User: The target is the preprotein translocase subunit SecB from Thermotogae.

Target sequence: MSVSLDLDDPELEYRRADNGCLLGLLSLSVKVRGRSGRKIALKLDATIKGRFEAPENMEDKTFEDFCMISGTATLIPLLRATIISFTSQAGMNPPIRIPLINVPQSLSKTTLSEKREKNRE

Starting nanobody, numbered sequentially: QVQLVESGGGLVQAGGSLRLSCAASGYLLIYAPMGWYRQAPGKERELVAGIKWVSGSTYYADSVKGRFTISRDNAKNTVYLQMNSLKPEDTAVYYCAAESKSRGRTTYWGQGTQVTVSS

Structure prediction before any mutation:
């Protein structure tokens, strides 16, 4: 059986609430297809959502970074566990899993330098 | 404010190579799928290549598969298009694009860079 796995980039919606706190909803989706000859033996679409909050003194850009980098790094293993559990229960041996993924954590040097300068002043 | 700045276009003989670069400003673009489109005179803009942020998965138009390679350097916030074995039909304005997926979906476009392939 051949297996394809397509992990989408995360989607973030966030806003500042009336009390000034930041509220974010991060979504991560994966599509898994398993084929045996001409048959589709597995069709799995899954989305996991995480809710994130920050106090009012956090800057919007800092919150976006947190959600996109740390939030994605948090959701990937949870989504991986869900896929493993489902495909194991469907009788697959070995179960299907999302491979290890390093979430890109590099920030531009300009962006980091600008943040550090503002924080010192 | 998001800006995409393309570079690396120019005039090249058929069979030659060019490397396009797209430098992105704005923090959101580090976290976005990015790609290249092209538009020849009198034709519609068409997808050439794209690259996902998290997985790094790439996709290509059939007309460029095997000849063009998209890559991404997240530390430099830059996307590259290596164009090999260029043909006159590759002549077009090449546009960098990024689809932000925070605060809704917004597609950002560069101003474009001209690629001309002579026979």
């Amino acid at each position: 059986m051949s297996v394809s796995l397509d992990l989408d980039d995360p989607e973030l919606e966030y806003r500042r609430a009336d009390n000034g706190c930041l509220l974010g909803l991060l979504s991560l989706s994966v599509k898994v297809r398993g084929r045996s000859g001409r048959k589709i033996a597995l069709k799995l679409d899954a989305t996991i959502k995480g809710r994130f909050e920050a106090p009012e003194n956090m800057e919007d850009k800092t919150f976006e970074d947190f959600c996109m980098i740390s939030g994605t790094a948090t959701l990937i293993p949870l989504l991986r566990a869900t896929i493993i559990s489902f495909t194991s229960q469907a009788g697959m041996n070995p179960p299907i899993r999302i491979p290890l993924i390093n979430v890109p954590q590099s920030l531009s040097k300009t962006t980091l330098s600008e943040k550090r300068e503002k924080n010192r002043e | 404010q998001v800006q995409l700045v393309e570079s690396g276009g120019g005039l090249v003989q058929a069979g030659g190579s060019l490397r396009l670069s797209c430098a992105a400003s704005g923090y959101l673009l580090i976290y976005a799928p990015m790609g290249w489109y092209r538009q020849a005179p009198g034709k519609e803009r068409e997808l050439v290549a794209g690259i996902k942020w998290v997985s790094g998965s790439t996709y290509y138009a059939d007309s460029v598969k095997g000849r063009f390679t998209i890559s991404r350097d997240n530390a430099k916030n830059t996307v590259y298009l290596q164009m090999n074995s260029l043909k006159p039909e590759d002549t077009a304005v090449y546009y960098c694009a990024a689809e932000s997926k925070s605060r809704g979906r917004t597609t950002y476009w560069g101003q474009g860079t001209q690629v001309t392939v002579s026979s």

Model: All structures and binding effects discussed here are computed predictions, not experimental results.

User: The first step is Y31R+W53Y. In CDR1, Y31 hydrogen-bonds to target D65 and contacts M68 and I69. In CDR2, W53 lies against target P10, M68, V103 and P104. What happens?

Model: The variant is inferior to the starting design by the score, and no reliable pose emerges. Both aromatics cover largely nonpolar surface, which a charged arginine and a smaller ring probably cover less well.

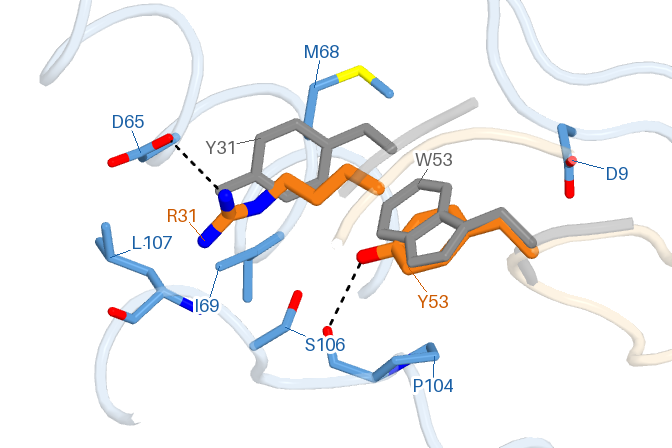
Y31R and W53Y near target D65, M68 and P104, with old side chains gray, new ones orange and target residues blue. Each close-up shows one of several predicted models, with close polar atoms joined by dashes; some don't hold up in repeat predictions, and the text doesn't count them.

User: What about I30P+K101R? I30 has no stable contact, while K101 in CDR3 touches target E11 and pairs backbones with L12.

Model: This is superior by the score and becomes the baseline. The pose shifts, and P30 meets target S106. R101 keeps the pairing, forms salt bridges with target D8 and E11, and hydrogen-bonds to D9's backbone. Arginine's multiple donors plausibly suit this acidic stretch, though proline may also contribute.

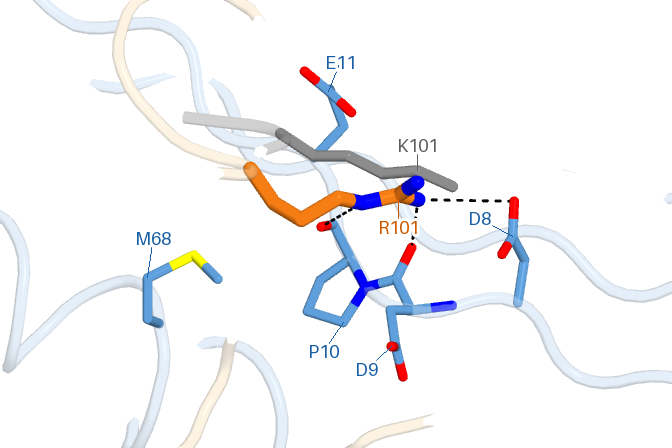
K101R beside target D8, D9 and E11.

User: Next is L29H+Y31I+S55W. L29 grazes target K61, Y31 now hydrogen-bonds to K61 and D65, and S55 brushes L7 and D9.

Model: By the score, it is inferior. H29 reaches target D65, M68 and I69, and W55 finds L7, I76 and I101. However, the pose moves, I31 loses its hold, and binder R101 loses its bridge to E11. The new contacts apparently cannot replace the old.

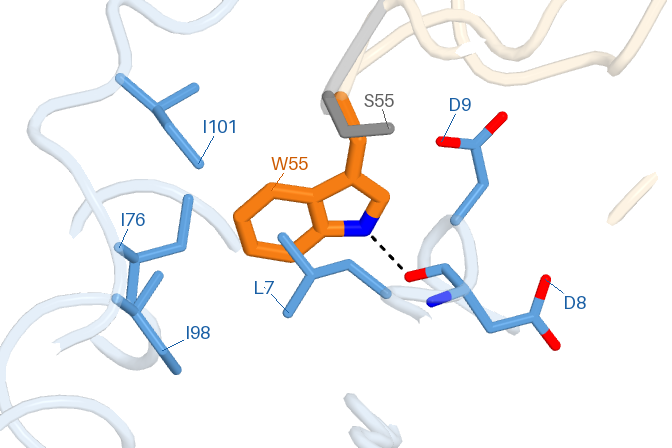
S55W among target L7, I76, I98 and I101.

User: And S55T+S102I+R105G? S55 skims target L7 and D9, S102 touches L12 and hydrogen-bonds to E64, and R105 forms a salt bridge with E11.

Model: The score rates it superior, so all three carry forward. T55 rests on target L7, I102 fits against L12, Y14, E64 and M68, and G105 makes no lasting contact. Added nonpolar packing probably outweighs the lost polar bonds.

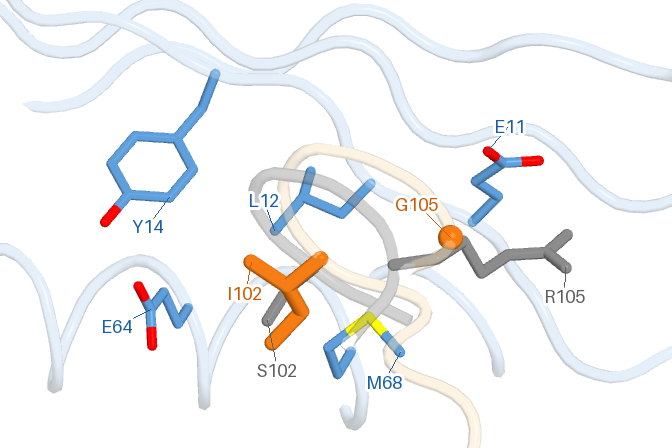
S102I and R105G near target E11, Y14 and M68.

User: How does P30N+R101E+R103L fare? P30 touches target S106. R101 hydrogen-bonds to the target backbone at D9 and P10, while R103 pairs with L12 and lies on Y14.

Model: It is far inferior by the score, with no dependable pose. Removing two positive charges and adding a negative one beside an acidic strand likely causes repulsion.

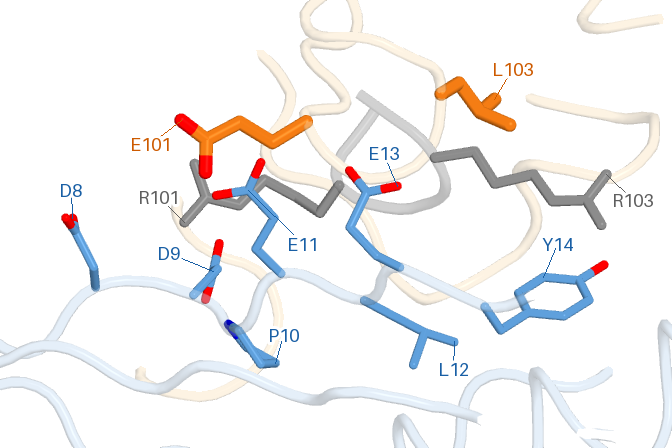
R101E and R103L overlaid on the earlier pose, along target D8 to Y14.

User: Take P30A+Y31A+R101E. These positions contact the target at S106, the D65 helix and D9 to L12, respectively.

Model: The score marks it far inferior, and the binder has no convincing placement. Alanine removes the ring that covers target M68, and glutamate again would face acidic residues. Either could be responsible.

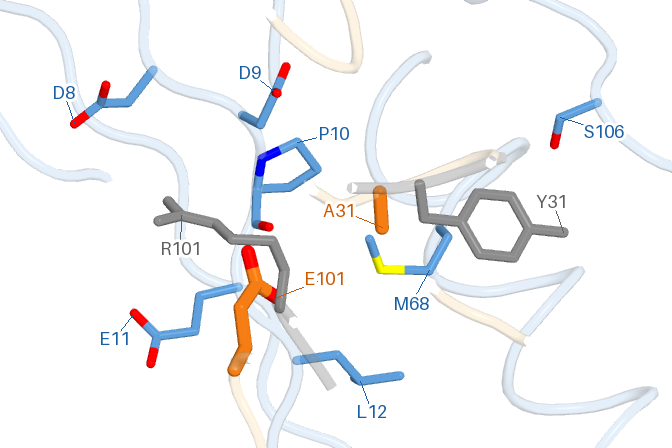
Y31A and R101E placed on the earlier pose, near target D9, E11 and M68.

User: What of R101L+R103E? Both arginines run along the target segment from D9 to Y14.

Model: This is also far inferior by the score, without a trustworthy pose. Leucine's side chain cannot donate hydrogen bonds, and E103 would sit near target E13, so both may be mismatched.

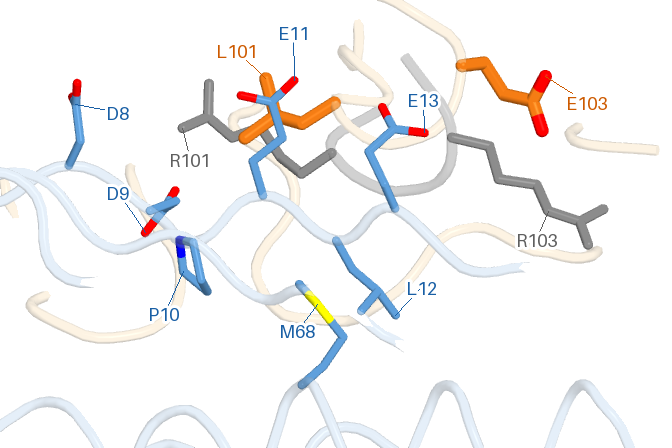
R101L and R103E superimposed on the earlier pose, near target D9, E11 and E13.

User: Suppose we take Y31I+R101E. Y31 covers target D65, M68 and I69, and R101 bonds to the backbone of D9 and P10.

Model: The result is far inferior by the score, and its pose is unresolved. Charge reversal is a recurring suspect, but I31 also appeared in an earlier inferior variant, so the blame cannot be divided.

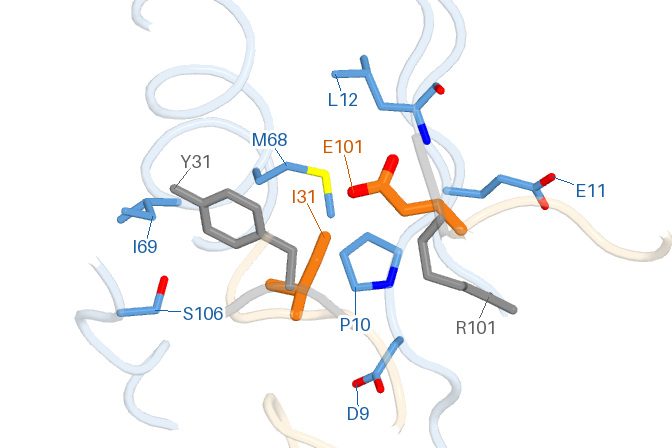
Y31I and R101E laid over the earlier pose, near target E11, M68 and I69.

User: Then W53A+R103L? W53 spans target P10, M68, V103 and P104, and binder R103 rests on Y14.

Model: By the score it is far inferior, with no credible pose even though binder R101 remains. A methyl group presumably leaves the tryptophan's site empty, though L103 may add to the loss.

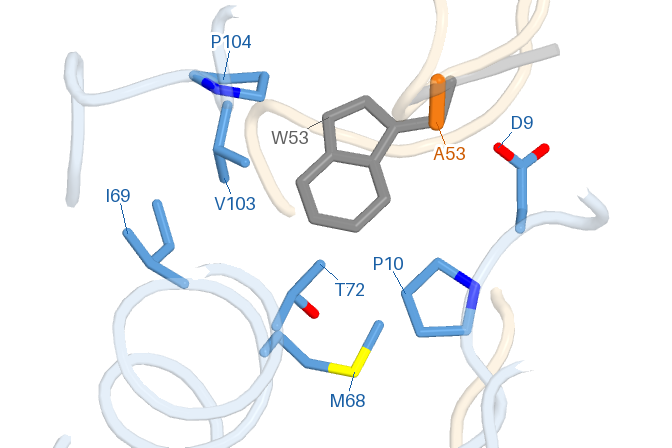
W53A near target P10, M68, V103 and P104.

User: Consider P30K+Y31F+I102L. P30 meets target S106, Y31 hydrogen-bonds to D65, and I102 contacts L12, Y14, E64 and M68.

Model: The score is about level, so the baseline stays. K30 forms a salt bridge with target D65, F31 keeps the ring's packing, and L102 retains most of its neighbors. The tyrosine hydroxyl seems dispensable, at least with lysine engaging D65.

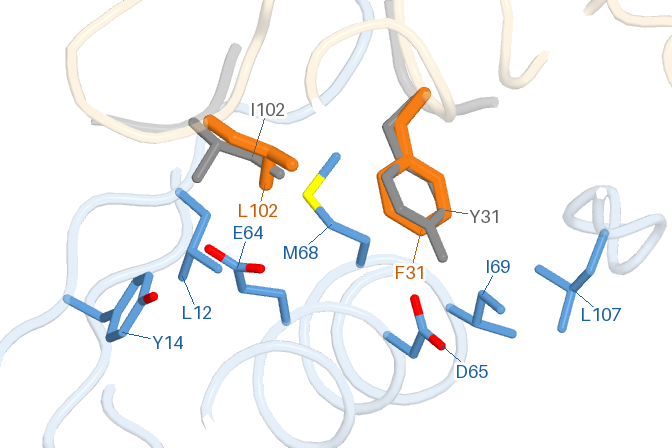
Y31F and I102L near target L12, D65, M68 and I69.

User: What follows from R101N+I102T? R101 stretches along target D9 to L12, and I102 sits between Y14 and M68.

Model: That pair is inferior by the score. N101 keeps only a bond to target P10's backbone, T102 just grazes L12, and the backbone pairing with L12 and E13 disappears. These polar replacements probably anchor CDR3 too loosely.

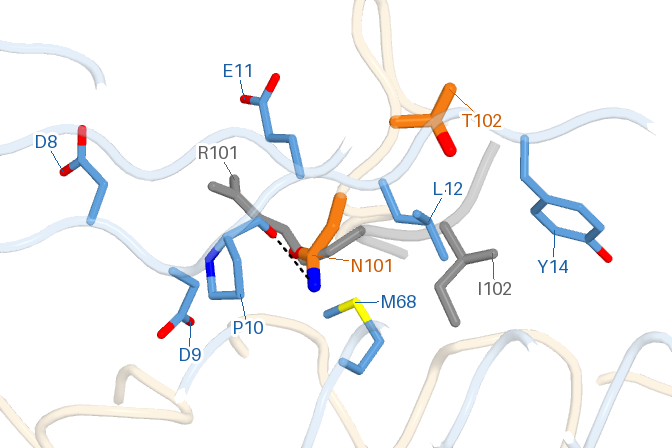
R101N and I102T near target P10, L12 and Y14.

User: How about Y27G+V54F+R103F? Y27 leans on target K61 and E64, V54 on P10, and R103 on Y14.

Model: The score is essentially unchanged, and none is kept. G27 loses contact, while F54 reaches target L7, T72, I76 and I101, so loss and gain may cancel. F103 preserves the L12 pairing and Y14 packing, suggesting that charge is optional there.

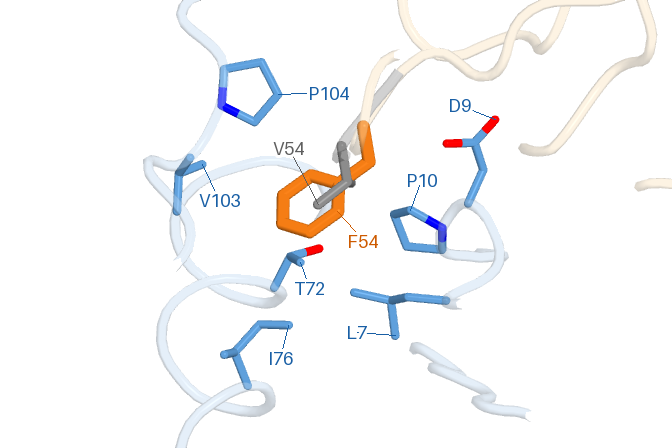
V54F among target L7, P10, T72 and I76.

User: Now Y27Q+L28T+P30R, all in CDR1. Y27 contacts target K61 and E64, L28 has no steady partner, and P30 touches S106.

Model: This one is superior by the score and becomes the baseline. Q27 hydrogen-bonds to target E64, D65 and K61's backbone. R30 forms a salt bridge with D65 and bonds to S106's backbone, while T28 stays unengaged. Long donor side chains likely complement this acidic helix.

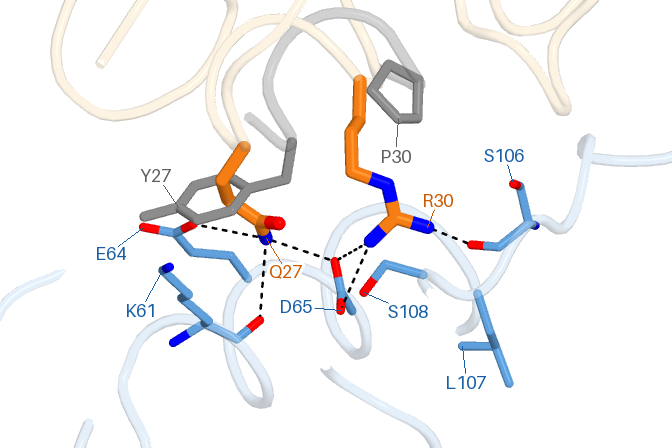
Y27Q and P30R near target K61, E64, D65 and S106.

User: What does Q27N+W53K+R103I do? Q27 bonds to the target's K61 to D65 stretch, W53 covers P10, M68, V103 and P104, and binder R103 lies on Y14.

Model: It comes out far inferior by the score. The pose shifts, N27 hardly reaches target K61, K53 trades the tryptophan's packing for L107, and I103 leaves Y14. Shorter reach and lost aromatic surface probably both matter.

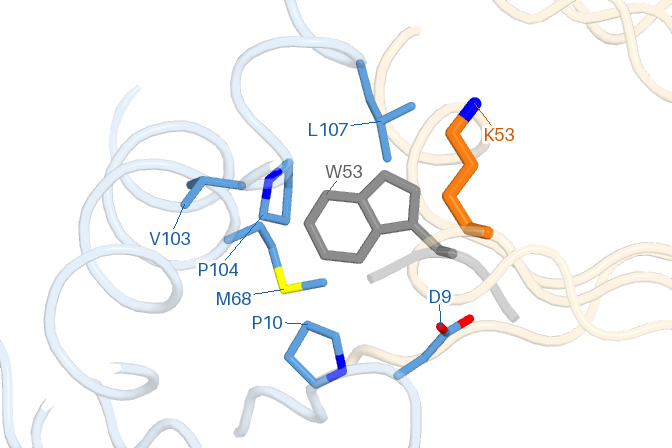
W53K near target P10, M68, P104 and L107.

User: And R101I+R103T+G104P? The arginines follow target D9 to Y14, and G104 makes a backbone hydrogen bond to E13.

Model: The score judges it far inferior. I101 still pairs with target L12 and touches M68, but loses the bonds to D9 and P10. T103 and P104 disengage. Proline lacks a backbone NH, which may help break the strand pairing.

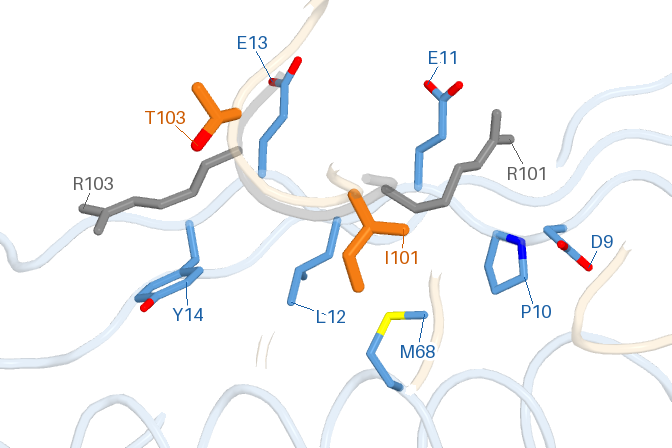
R101I and R103T along target D9 to Y14, with M68.

User: Next, T55L+R101K. T55 touches target L7, and R101 bonds to the D9 and P10 backbone.

Model: It proves inferior by the score. L55 adds contact with target I101, but binder K52 loses its bond to L7. Binder K101 forms a salt bridge with E11 yet misses the D9 and P10 bonds, hinting that positive charge alone is insufficient.

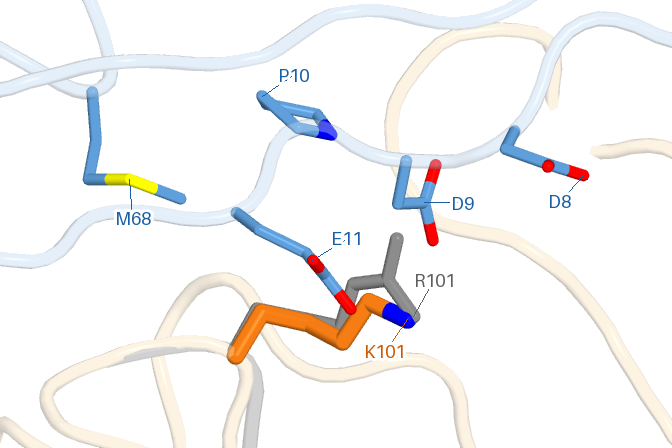
R101K near target D9, P10 and E11.

User: What about Y31M+A32K+T55A? Y31 bonds to target D65 and covers M68 and I69, A32 brushes D9, and T55 meets L7.

Model: By the score, this is inferior. M31 keeps the packing without the hydrogen bond, K32 finds no partner, and A55 only skims target L7 and D9. Binder Q27 also loses its bonds to K61 and E64, suggesting that CDR1 sits less snugly.

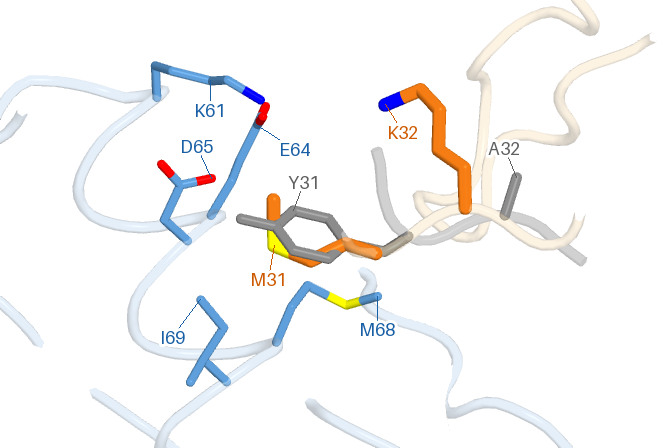
Y31M and A32K near target K61, D65 and M68.

User: And R30K+I102V+G104R? R30 engages target D65 and S106, I102 contacts Y14, E64 and M68, and G104 bonds to E13.

Model: The score hardly moves, and the baseline stands. K30 preserves the bridge to target D65, and V102 keeps the same neighbors, which probably explains the tolerance. R104 loses the E13 bond at no evident net cost.

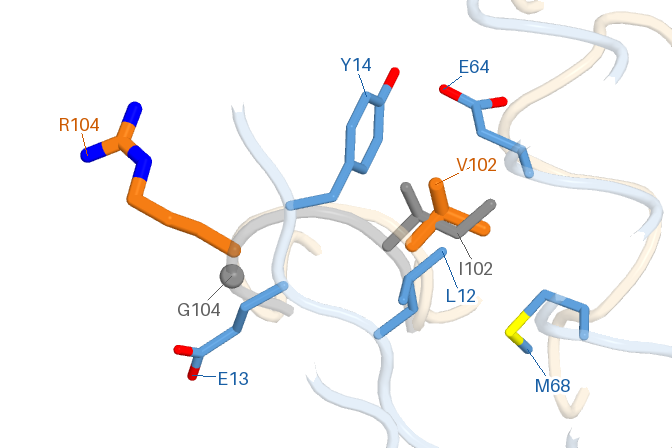
I102V and G104R near target E13, Y14 and M68.

User: Which design is best overall?

Model: The one carrying Y27Q+L28T+I30R+S55T+K101R+S102I+R105G. It is far superior to the start by the score, with a confidently predicted interface.

Its sequence is: QVQLVESGGGLVQAGGSLRLSCAASGQTLRYAPMGWYRQAPGKERELVAGIKWVTGSTYYADSVKGRFTISRDNAKNTVYLQMNSLKPEDTAVYYCAAESRIRGGTTYWGQGTQVTVSS

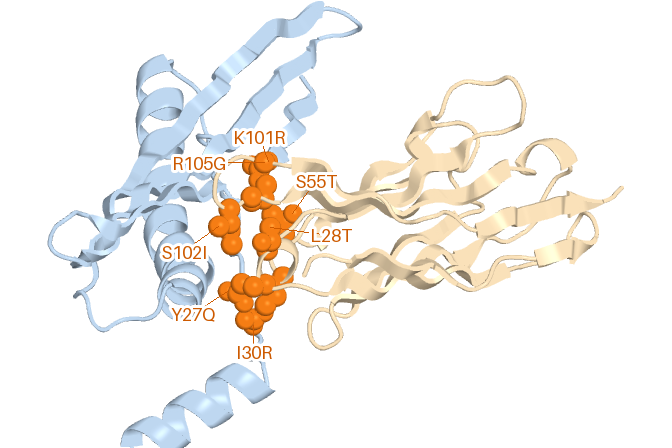
The final complex, with the target pale blue, the binder pale orange and side chains that differ from the start as orange spheres.

User: What does this target want from a binder?

Model: The predictions favor hydrogen-bond donors facing its acidic residues and well-fitted nonpolar groups around M68. Mutations always came in groups, so individual preferences are inferences.

In CDR3, they favor backbone pairing with target L12, arginine at 101 to reach the D9 and P10 backbone, and a branched hydrophobic residue at 102 against M68. Position 103 accepts arginine or phenylalanine lying on target Y14.

In CDR1, they favor glutamine at 27 and a positive residue at 30 facing target D65, with an aromatic ring at 31 over M68 and I69. In CDR2, the preferred arrangement keeps K52 beside target D6 and D8, W53 across P10, M68, V103 and P104, and threonine at 55 against L7.

The predictions argue against acidic residues at binder 101 or 103, replacing R101 or W53, losing the ring at 31, and gaining bulky contacts at the expense of established ones.